# Reshaping a minibinder for a cyanobacterial SnoaL-like protein

The target is a SnoaL-like domain-containing protein from Cyanophyceae: MSTISTQAIATLIANYFAATRAMDVEAWLETFAEDAIDYDPVGGAVLEGHTAIRQFFLSIAGMFETVGLTEEFVHIVDNEVAVKWTGRGIGKNGHEVIFEGIDIFEINAAGKIQTLRAYWNPEVAIAALQR

The starting design is a minibinder of 70 residues: SLKEEIKRALEELKELAKRAFPDFDEEAFVENFEDLLEAAGEDEEGIKEVYDYAESMLSFVRSYAKYLER

Predicted complex (target, then binder):
């Protein structure tokens, strides 16, 4: 098993969040292993593999004119990463939506996200879009 | 028609969102989509945009509500 560097992990995480801000689903998916599991949000959806993860991204992006996540803190321990992020966007209803969450990533030896656990409350974002 | 498809999607979305989100505001939800449809008028591109928006939200809520039942 090869050791993935901390710098490679930091770059992967930066790419993940940059892809959300670019609303670029294929760049975002490239950060995930093909058999990755995305608990997003934890307690709600369990998304297995690229097909489900792509559909999730597209369903979120389709509710917004613009949207993106900004990582505020990134903490890397071995192959695991904890990130505090803020989401900001303009819904297709024209209103600003601000939300936040915490992601826990497990990175595999190939430098891809193997598991993501996203702690956020979608009701906050949905309520703002209902206005 | 596409407007009829939007209305069917909104009914399902409303019922799922009520179950998925304790603070769901059904009245605001209906008004938001009625306003979007009124703004689109008879513009086929505008109506399609409202449809895509409704379908995106329905797709998300279907996935989320499905896991709440398990």
């Amino acid at each position: 098993m090869s050791t993935i560097s901390t710098q490679a992990i930091a770059t992967l995480i930066a790419n993940y969040f940059a892809a959300t801000r670019a609303m670029d689903v294929e760049a975002w998916l490239e950060t995930f292993a093909e058999d990755a599991i995305d608990y997003d949000p934890v307690g709600g959806a369990v998304l297995e593999g690229h097909t489900a993860i792509r559909q999730f991204f597209l369903s979120i992006a389709g509710m917004f004119e613009t949207v993106g996540l900004t990582e505020e803190f990134v903490h890397i321990v071995d192959n695991e990463v904890a990130v505090k992020w803020t989401g900001r966007g303009i819904g297709k209803n024209g209103h600003e939506v601000i939300f936040e969450g915490i992601d826990i990533f497990e990175i595999n030896a190939a430098g891809k996200i193997q598991t993501l656990r996203a702690y956020w409350n979608p009701e906050v974002a949905i309520a703002a879009l209902q206005r | 028609s596409l407007k009829e498809e939007i209305k069917r999607a909104l009914e399902e979305l409303k019922e799922l969102a009520k179950r998925a989100f304790p603070d769901f505001d059904e009245e605001a939800f209906v008004e938001n989509f009625e306003d979007l449809l009124e703004a689109a008028g008879e513009d086929e591109e505008g109506i399609k945009e409202v449809y895509d928006y409704a379908e995106s939200m329905l797709s998300f809520v279907r996935s989320y509500a499905k896991y709440l039942e398990r």

All structures and binding effects described here come from computer models, and none has been measured in an experiment.

The binder meets the target mainly through its third helix. Binder F60 sits in a hydrophobic patch made of target F56, I60, M63, P122 and I126. On one side of it, binder Y53 and M57 lie against target M63. On the other, binder Y64 and Y67 reach a glycine-rich stretch of the target between P41 and V46. A binder loop carrying F21, D23 and F24, helped by the second helix, covers the target helix that runs from P122 to Q130.

Each mutant is built on the best design so far and compared with it.

## L36→S/Y53→H/F60→W

This triple mutant is expected to be a weaker binder than the starting design, and it is set aside. Binder L36, in the second helix, only grazes target K92. Y53 rests on target M63 and K92 and hydrogen bonds to the backbone of L129, while F60 occupies the hydrophobic patch.

The model cannot place the mutant reliably, so its new contacts are unknown. Two side chains become smaller and more polar while a third grows, and this mutant alone cannot separate their effects.

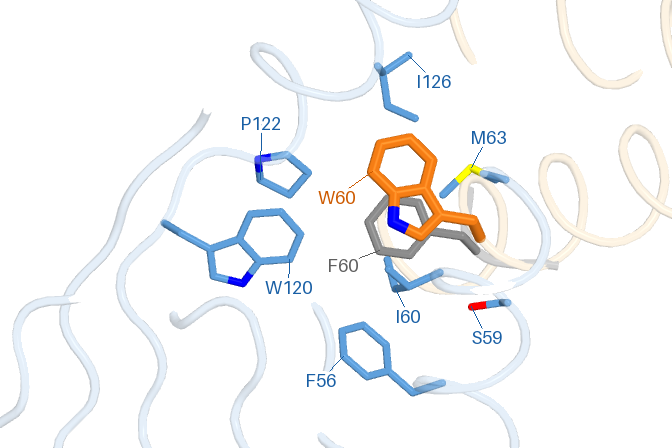
F60→W laid onto the earlier pose near target F56, I60, M63 and P122, with the old side chain gray, the new one orange and target residues blue. These views use one predicted model apiece and draw its polar contacts as dashes; the text counts only contacts that most of the models share.

## A28→L

A28→L is predicted to be neutral, so alanine stays. From the binder's second helix, A28 just reaches target Q130, whereas the longer leucine lies against both Q130 and R131.

Elsewhere, binder N32 loses its contact with Q130. Binder D23 gives up a backbone hydrogen bond to target E123, though it also escapes that residue's like charge. The gains and losses may simply cancel.

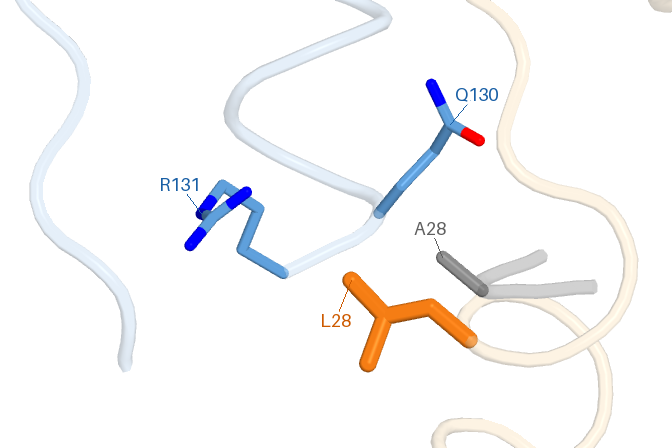
A28→L beside target Q130 and R131.

## F21→I

With F21→I, the modelled interaction gets weaker, and the change is dropped. F21 belongs to the binder loop and covers target P122, E123 and I126. No dependable pose emerges for the mutant. Isoleucine is also hydrophobic, so the loss suggests that the reach and flat face of the ring matter here.

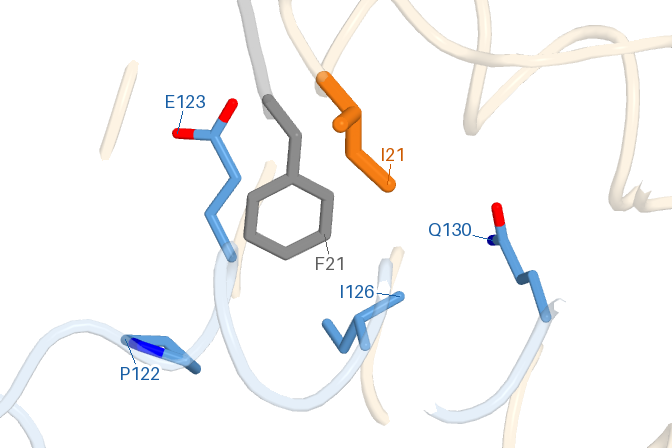
F21→I with target P122, E123, I126 and Q130.

## F60→Y

F60→Y is predicted to be strongly deleterious, and phenylalanine is retained. The original ring touches target F56, I60, M63, P122 and I126, all nonpolar side chains.

Tyrosine adds only a hydroxyl, but burying that group means stripping away its water, which is costly without a hydrogen bond partner. That is a plausible explanation, although the mutant's placement is too uncertain to confirm it.

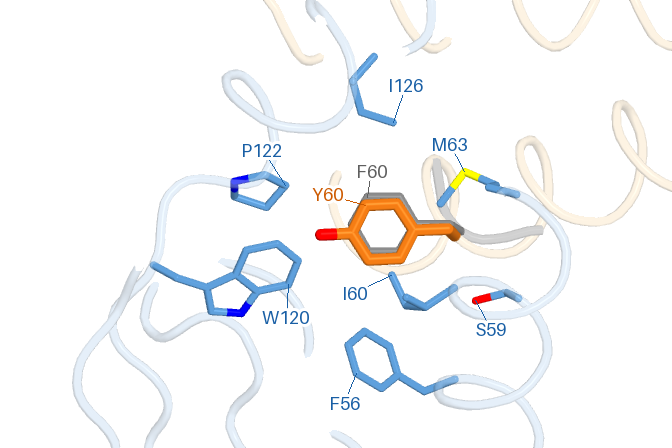
F60→Y overlaid on the earlier pose, among target F56, I60, M63, P122 and I126.

## F60→W

With F60→W alone, the design is less likely to bind, by the model, so the starting design stands. Tryptophan brings a larger ring system and a polar NH to the patch around target F56, I60 and M63. There is no trustworthy pose to inspect, but the patch may be unable to accommodate that shape. Being aromatic is evidently not enough at this position.

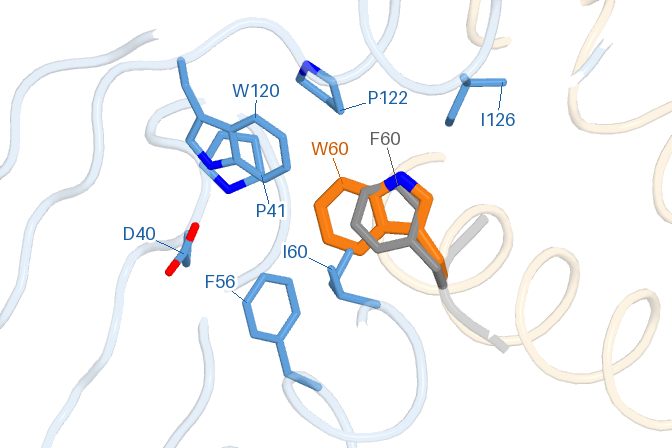
F60→W with target P41, F56, I60, W120, P122 and I126.

## Y53→H/S56→A/Y67→R

This mutant is expected to be a much weaker binder and is discarded. All three changes fall in the binder's third helix. Beforehand, Y53 contacts target M63, K92 and L129, and S56 sits against target S59 and G62. Y67 lies along target G44, A45 and V46, with a hydrogen bond to the V46 backbone.

The model finds no convincing arrangement for the mutant. Disturbing several points along one helix may be too much, but no single change can be blamed.

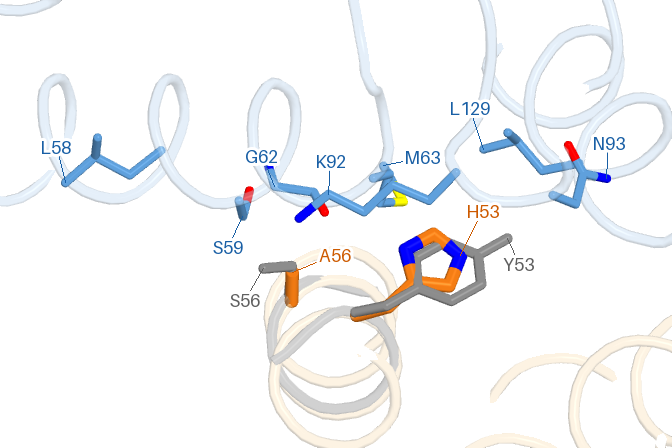
Y53→H and S56→A laid onto the earlier pose, near target S59, G62, M63, K92 and L129.

## Y53→H

On its own, Y53→H is predicted to be deleterious, and it is not kept. Histidine is smaller and more polar than tyrosine. It would probably cover target M63 and K92 less well and might not reach the L129 backbone, though the mutant has no reliable pose to show this. The loss is smaller than with Y53→H/S56→A/Y67→R, suggesting that one or both of the other changes add to the cost there.

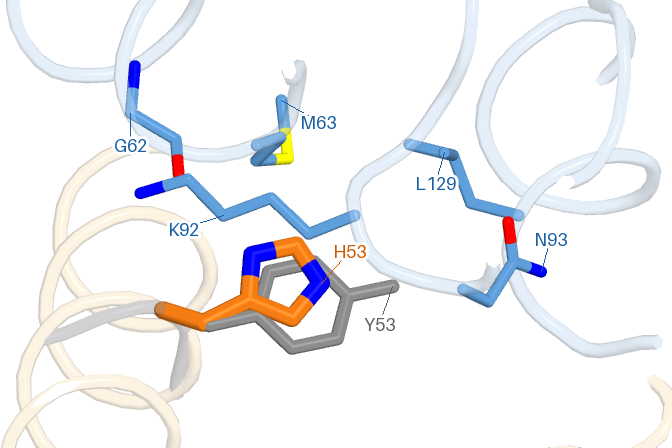
Y53→H superimposed on the earlier pose, with target M63, K92, N93 and L129.

## Y67→H

Y67→H makes the modelled interaction much stronger, and this mutant becomes the best design so far. Where tyrosine spans target G44, A45 and V46 and bonds to the V46 backbone, histidine touches only G44. Binder F60 gains a contact with target W120, while Y53 loses its hydrogen bond to target L129 and M57 loses its contact with that residue.

The contacts alone do not explain so large a gain. One possibility is that a smaller residue near the end of the helix lets F60 settle better into its patch.

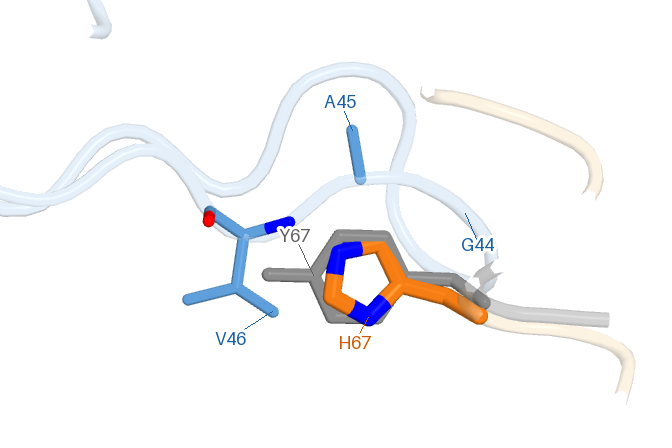
Y67→H next to target G44, A45 and V46.

## D23→T/D25→N/N32→E

Together these changes are predicted to be beneficial, and all three are carried forward with H67. In the binder loop, D23 holds a negative charge close to target E123. Threonine removes that charge, keeps the backbone hydrogen bond, and adds both packing and another hydrogen bond to E123.

Binder D25 has no lasting target contact, but N25 makes a backbone hydrogen bond with Q130. In the second helix, position 32 moves from target Q130 to N93, which the glutamate touches and hydrogen bonds to. Binder F60 loses contact with target I126. Relief of charge repulsion is an attractive explanation, but the credit belongs to the group.

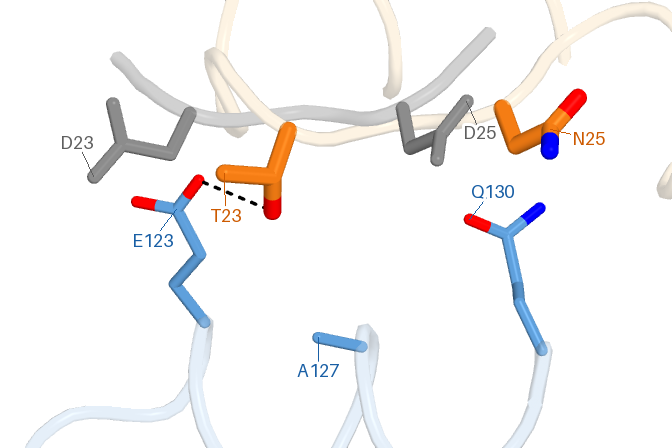
D23→T and D25→N alongside target E123, A127 and Q130.

## F21→H/N25→K/F60→L

By the model, this mutant is far less likely to bind, and it goes no further. It alters the F21 ring over target P122, E123 and I126, the residue that bonds to target Q130, and the F60 ring in the central patch.

Without a credible pose, the reasons are guesses. Histidine makes one hydrophobic contact more polar, leucine shrinks another, and lysine adds a charge to the loop. Any of these could contribute.

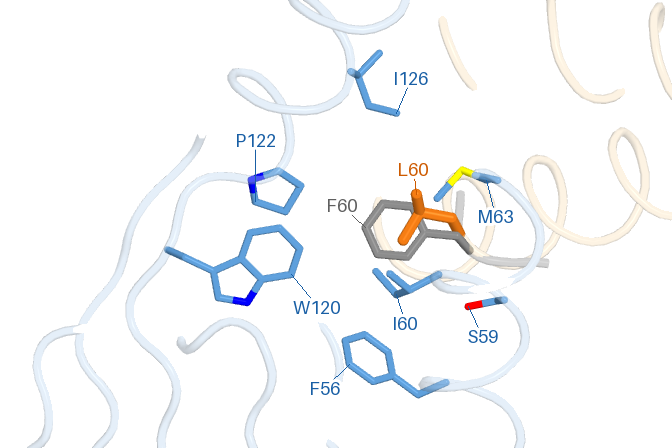
F60→L placed on the earlier pose, surrounded by target F56, I60, M63, W120 and P122.

## H67→G

The H67→G mutant is expected to be a stronger binder and takes over as the best design so far. Histidine rests against target G44, while glycine, with no side chain, only brushes G43, G44 and A45.

Glycine usually destabilizes a helix, but that cost may be small so near the end of the chain. The progression from tyrosine to histidine to glycine suggests that this target loop favors less bulk opposite it, even at the price of direct contacts.

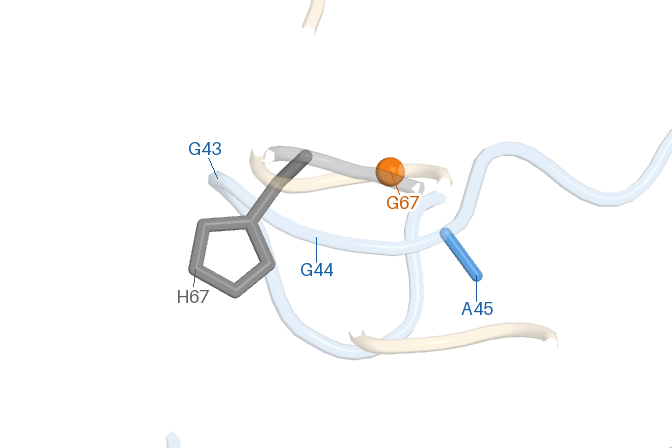
H67→G facing target G43, G44 and A45.

## I47→L/Y53→F/M57→I

The modelled interaction gets weaker with these third-helix changes, so none is kept. Position 47 makes no consistent target contact with either side chain. By now, binder Y53 lies against target M63, K92 and N93 and hydrogen bonds to N93. Phenylalanine keeps that packing and adds L129, but lacks the hydroxyl for the bond. I57 touches target M63, as methionine does.

Elsewhere, binder L36 gains target N93, N25 loses its bond to Q130, and S56 loses S59. These shifts do not single out one cause.

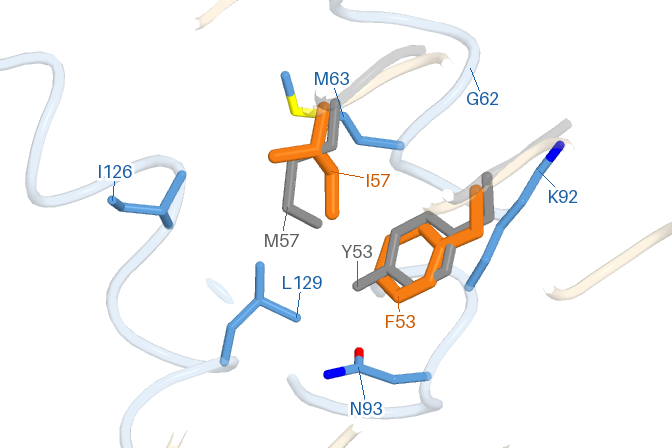
Y53→F and M57→I near target M63, K92, N93 and L129.

## M57→I

M57→I alone is predicted to be strongly deleterious, and methionine stays. The side chain trades its contact with target M63 for one with L129.

Methionine is long and flexible, whereas isoleucine branches next to the backbone and may fit this space poorly. Losing M63 is probably not the whole story, since the preceding mutant keeps that contact and also falls behind, though by less.

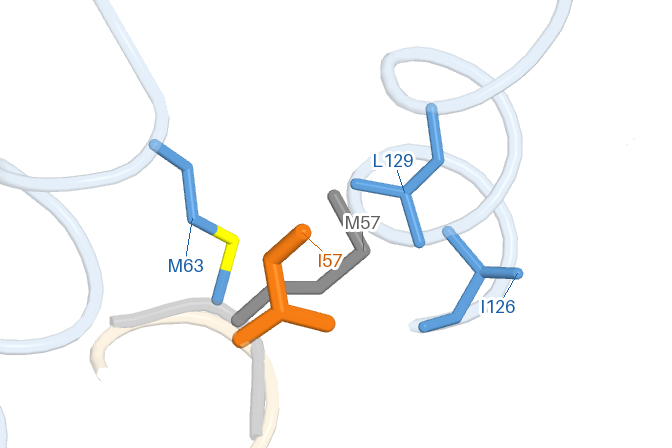
M57→I with target M63, I126 and L129.

## Y53→F/S63→I/L68→K

This combination is predicted to be neutral, leaving the best design so far unchanged. Binder F53 still lies against target M63, K92 and N93, without the hydrogen bond. S63 only skims target A45, whereas I63 reaches Q55 and F56. Position 68 remains at the fringe of target G43 and G44.

Binder L36 and R70 pick up target N93 and V46 respectively, and S56 loses target S59. The Y53 hydroxyl appears dispensable here, unless the other changes compensate for it.

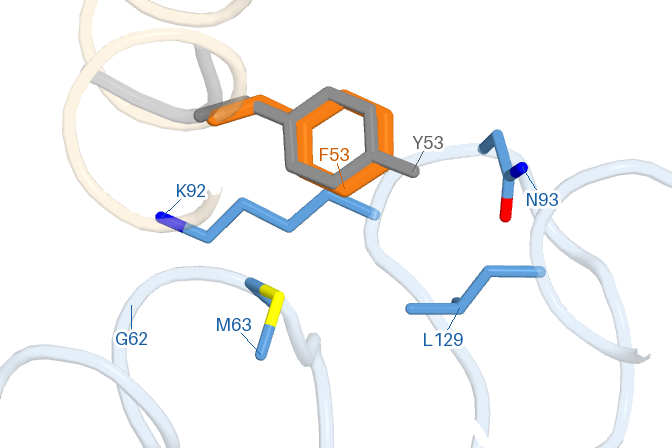
Y53→F among target M63, K92, N93 and L129.

## S63→I

With S63→I alone, the modelled interaction stays about the same, and serine is kept. Isoleucine again replaces a glancing contact at target A45 with packing against Q55 and F56, and binder S56 again parts from target S59. Extra hydrophobic contact at one turn of the helix may be offset by a looser fit two turns away.

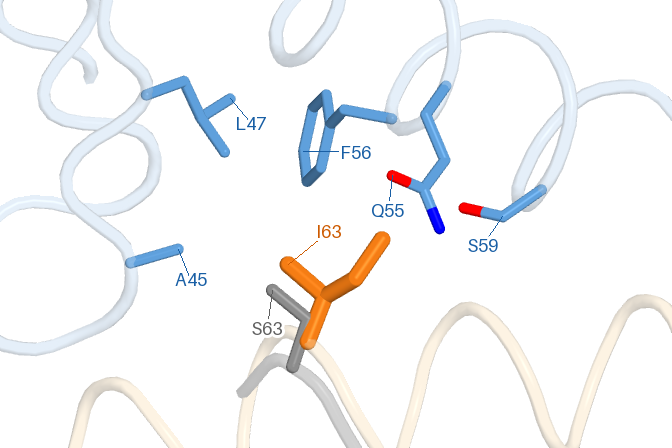
S63→I with target A45, Q55, F56 and S59.

## E44→L

The E44→L mutant is expected to be a much weaker binder and is rejected. Neither side chain at this third-helix position makes a sustained contact with the target, so the interface does not explain the result. Replacing a charged residue with a hydrophobic one might affect how the binder's own helices fold together.

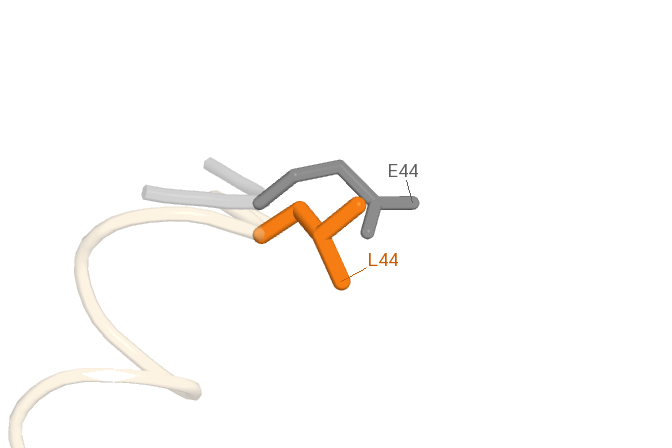
E44→L, with no target residue close enough to be drawn.

## The final design and what the target wants

The best design overall carries D23→T/D25→N/N32→E/Y67→G and is expected to be a much stronger binder than the start.

Its sequence is: SLKEEIKRALEELKELAKRAFPTFNEEAFVEEFEDLLEAAGEDEEGIKEVYDYAESMLSFVRSYAKGLER

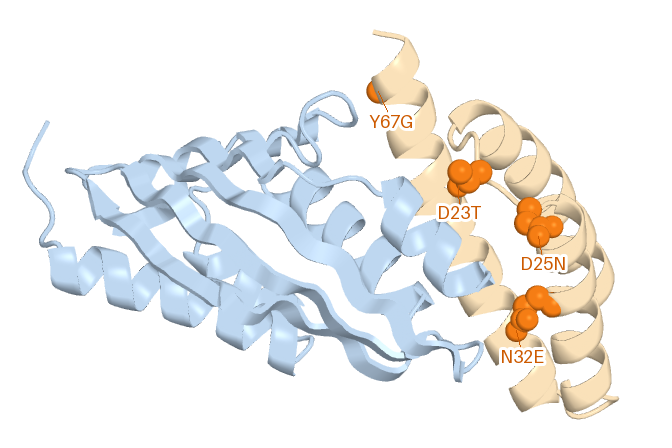
The whole final complex, with the target pale blue, the binder pale orange and side chains that differ from the start as orange spheres.

The predictions favor a hydrophobic center with closely matched shapes. Binder position 60 wants phenylalanine against target F56, I60, M63, W120 and P122. Position 21 favors phenylalanine over target P122, E123 and I126, and position 57 favors methionine beside target M63. Position 53 suits tyrosine against target M63, K92 and N93, with phenylalanine tolerated in one combination. Binder F24, S56 and Y64 also line the interface, though none is tested alone.

Around that center, the model favors T23, N25 and E32 as a set. They place uncharged hydrogen bonding residues by target E123 and Q130, and a glutamate against N93. Opposite the target's G43 to A45 loop, position 67 does best with glycine among the residues tried.

The predictions argue against tyrosine or tryptophan at binder position 60, isoleucine at 21 or 57, histidine at 53, bulk at 67 and probably a negative charge beside target E123. Larger hydrophobic residues at 28 and 63 bring no predicted gain, and E44 is favored over leucine even though it lacks any steady contact with the target.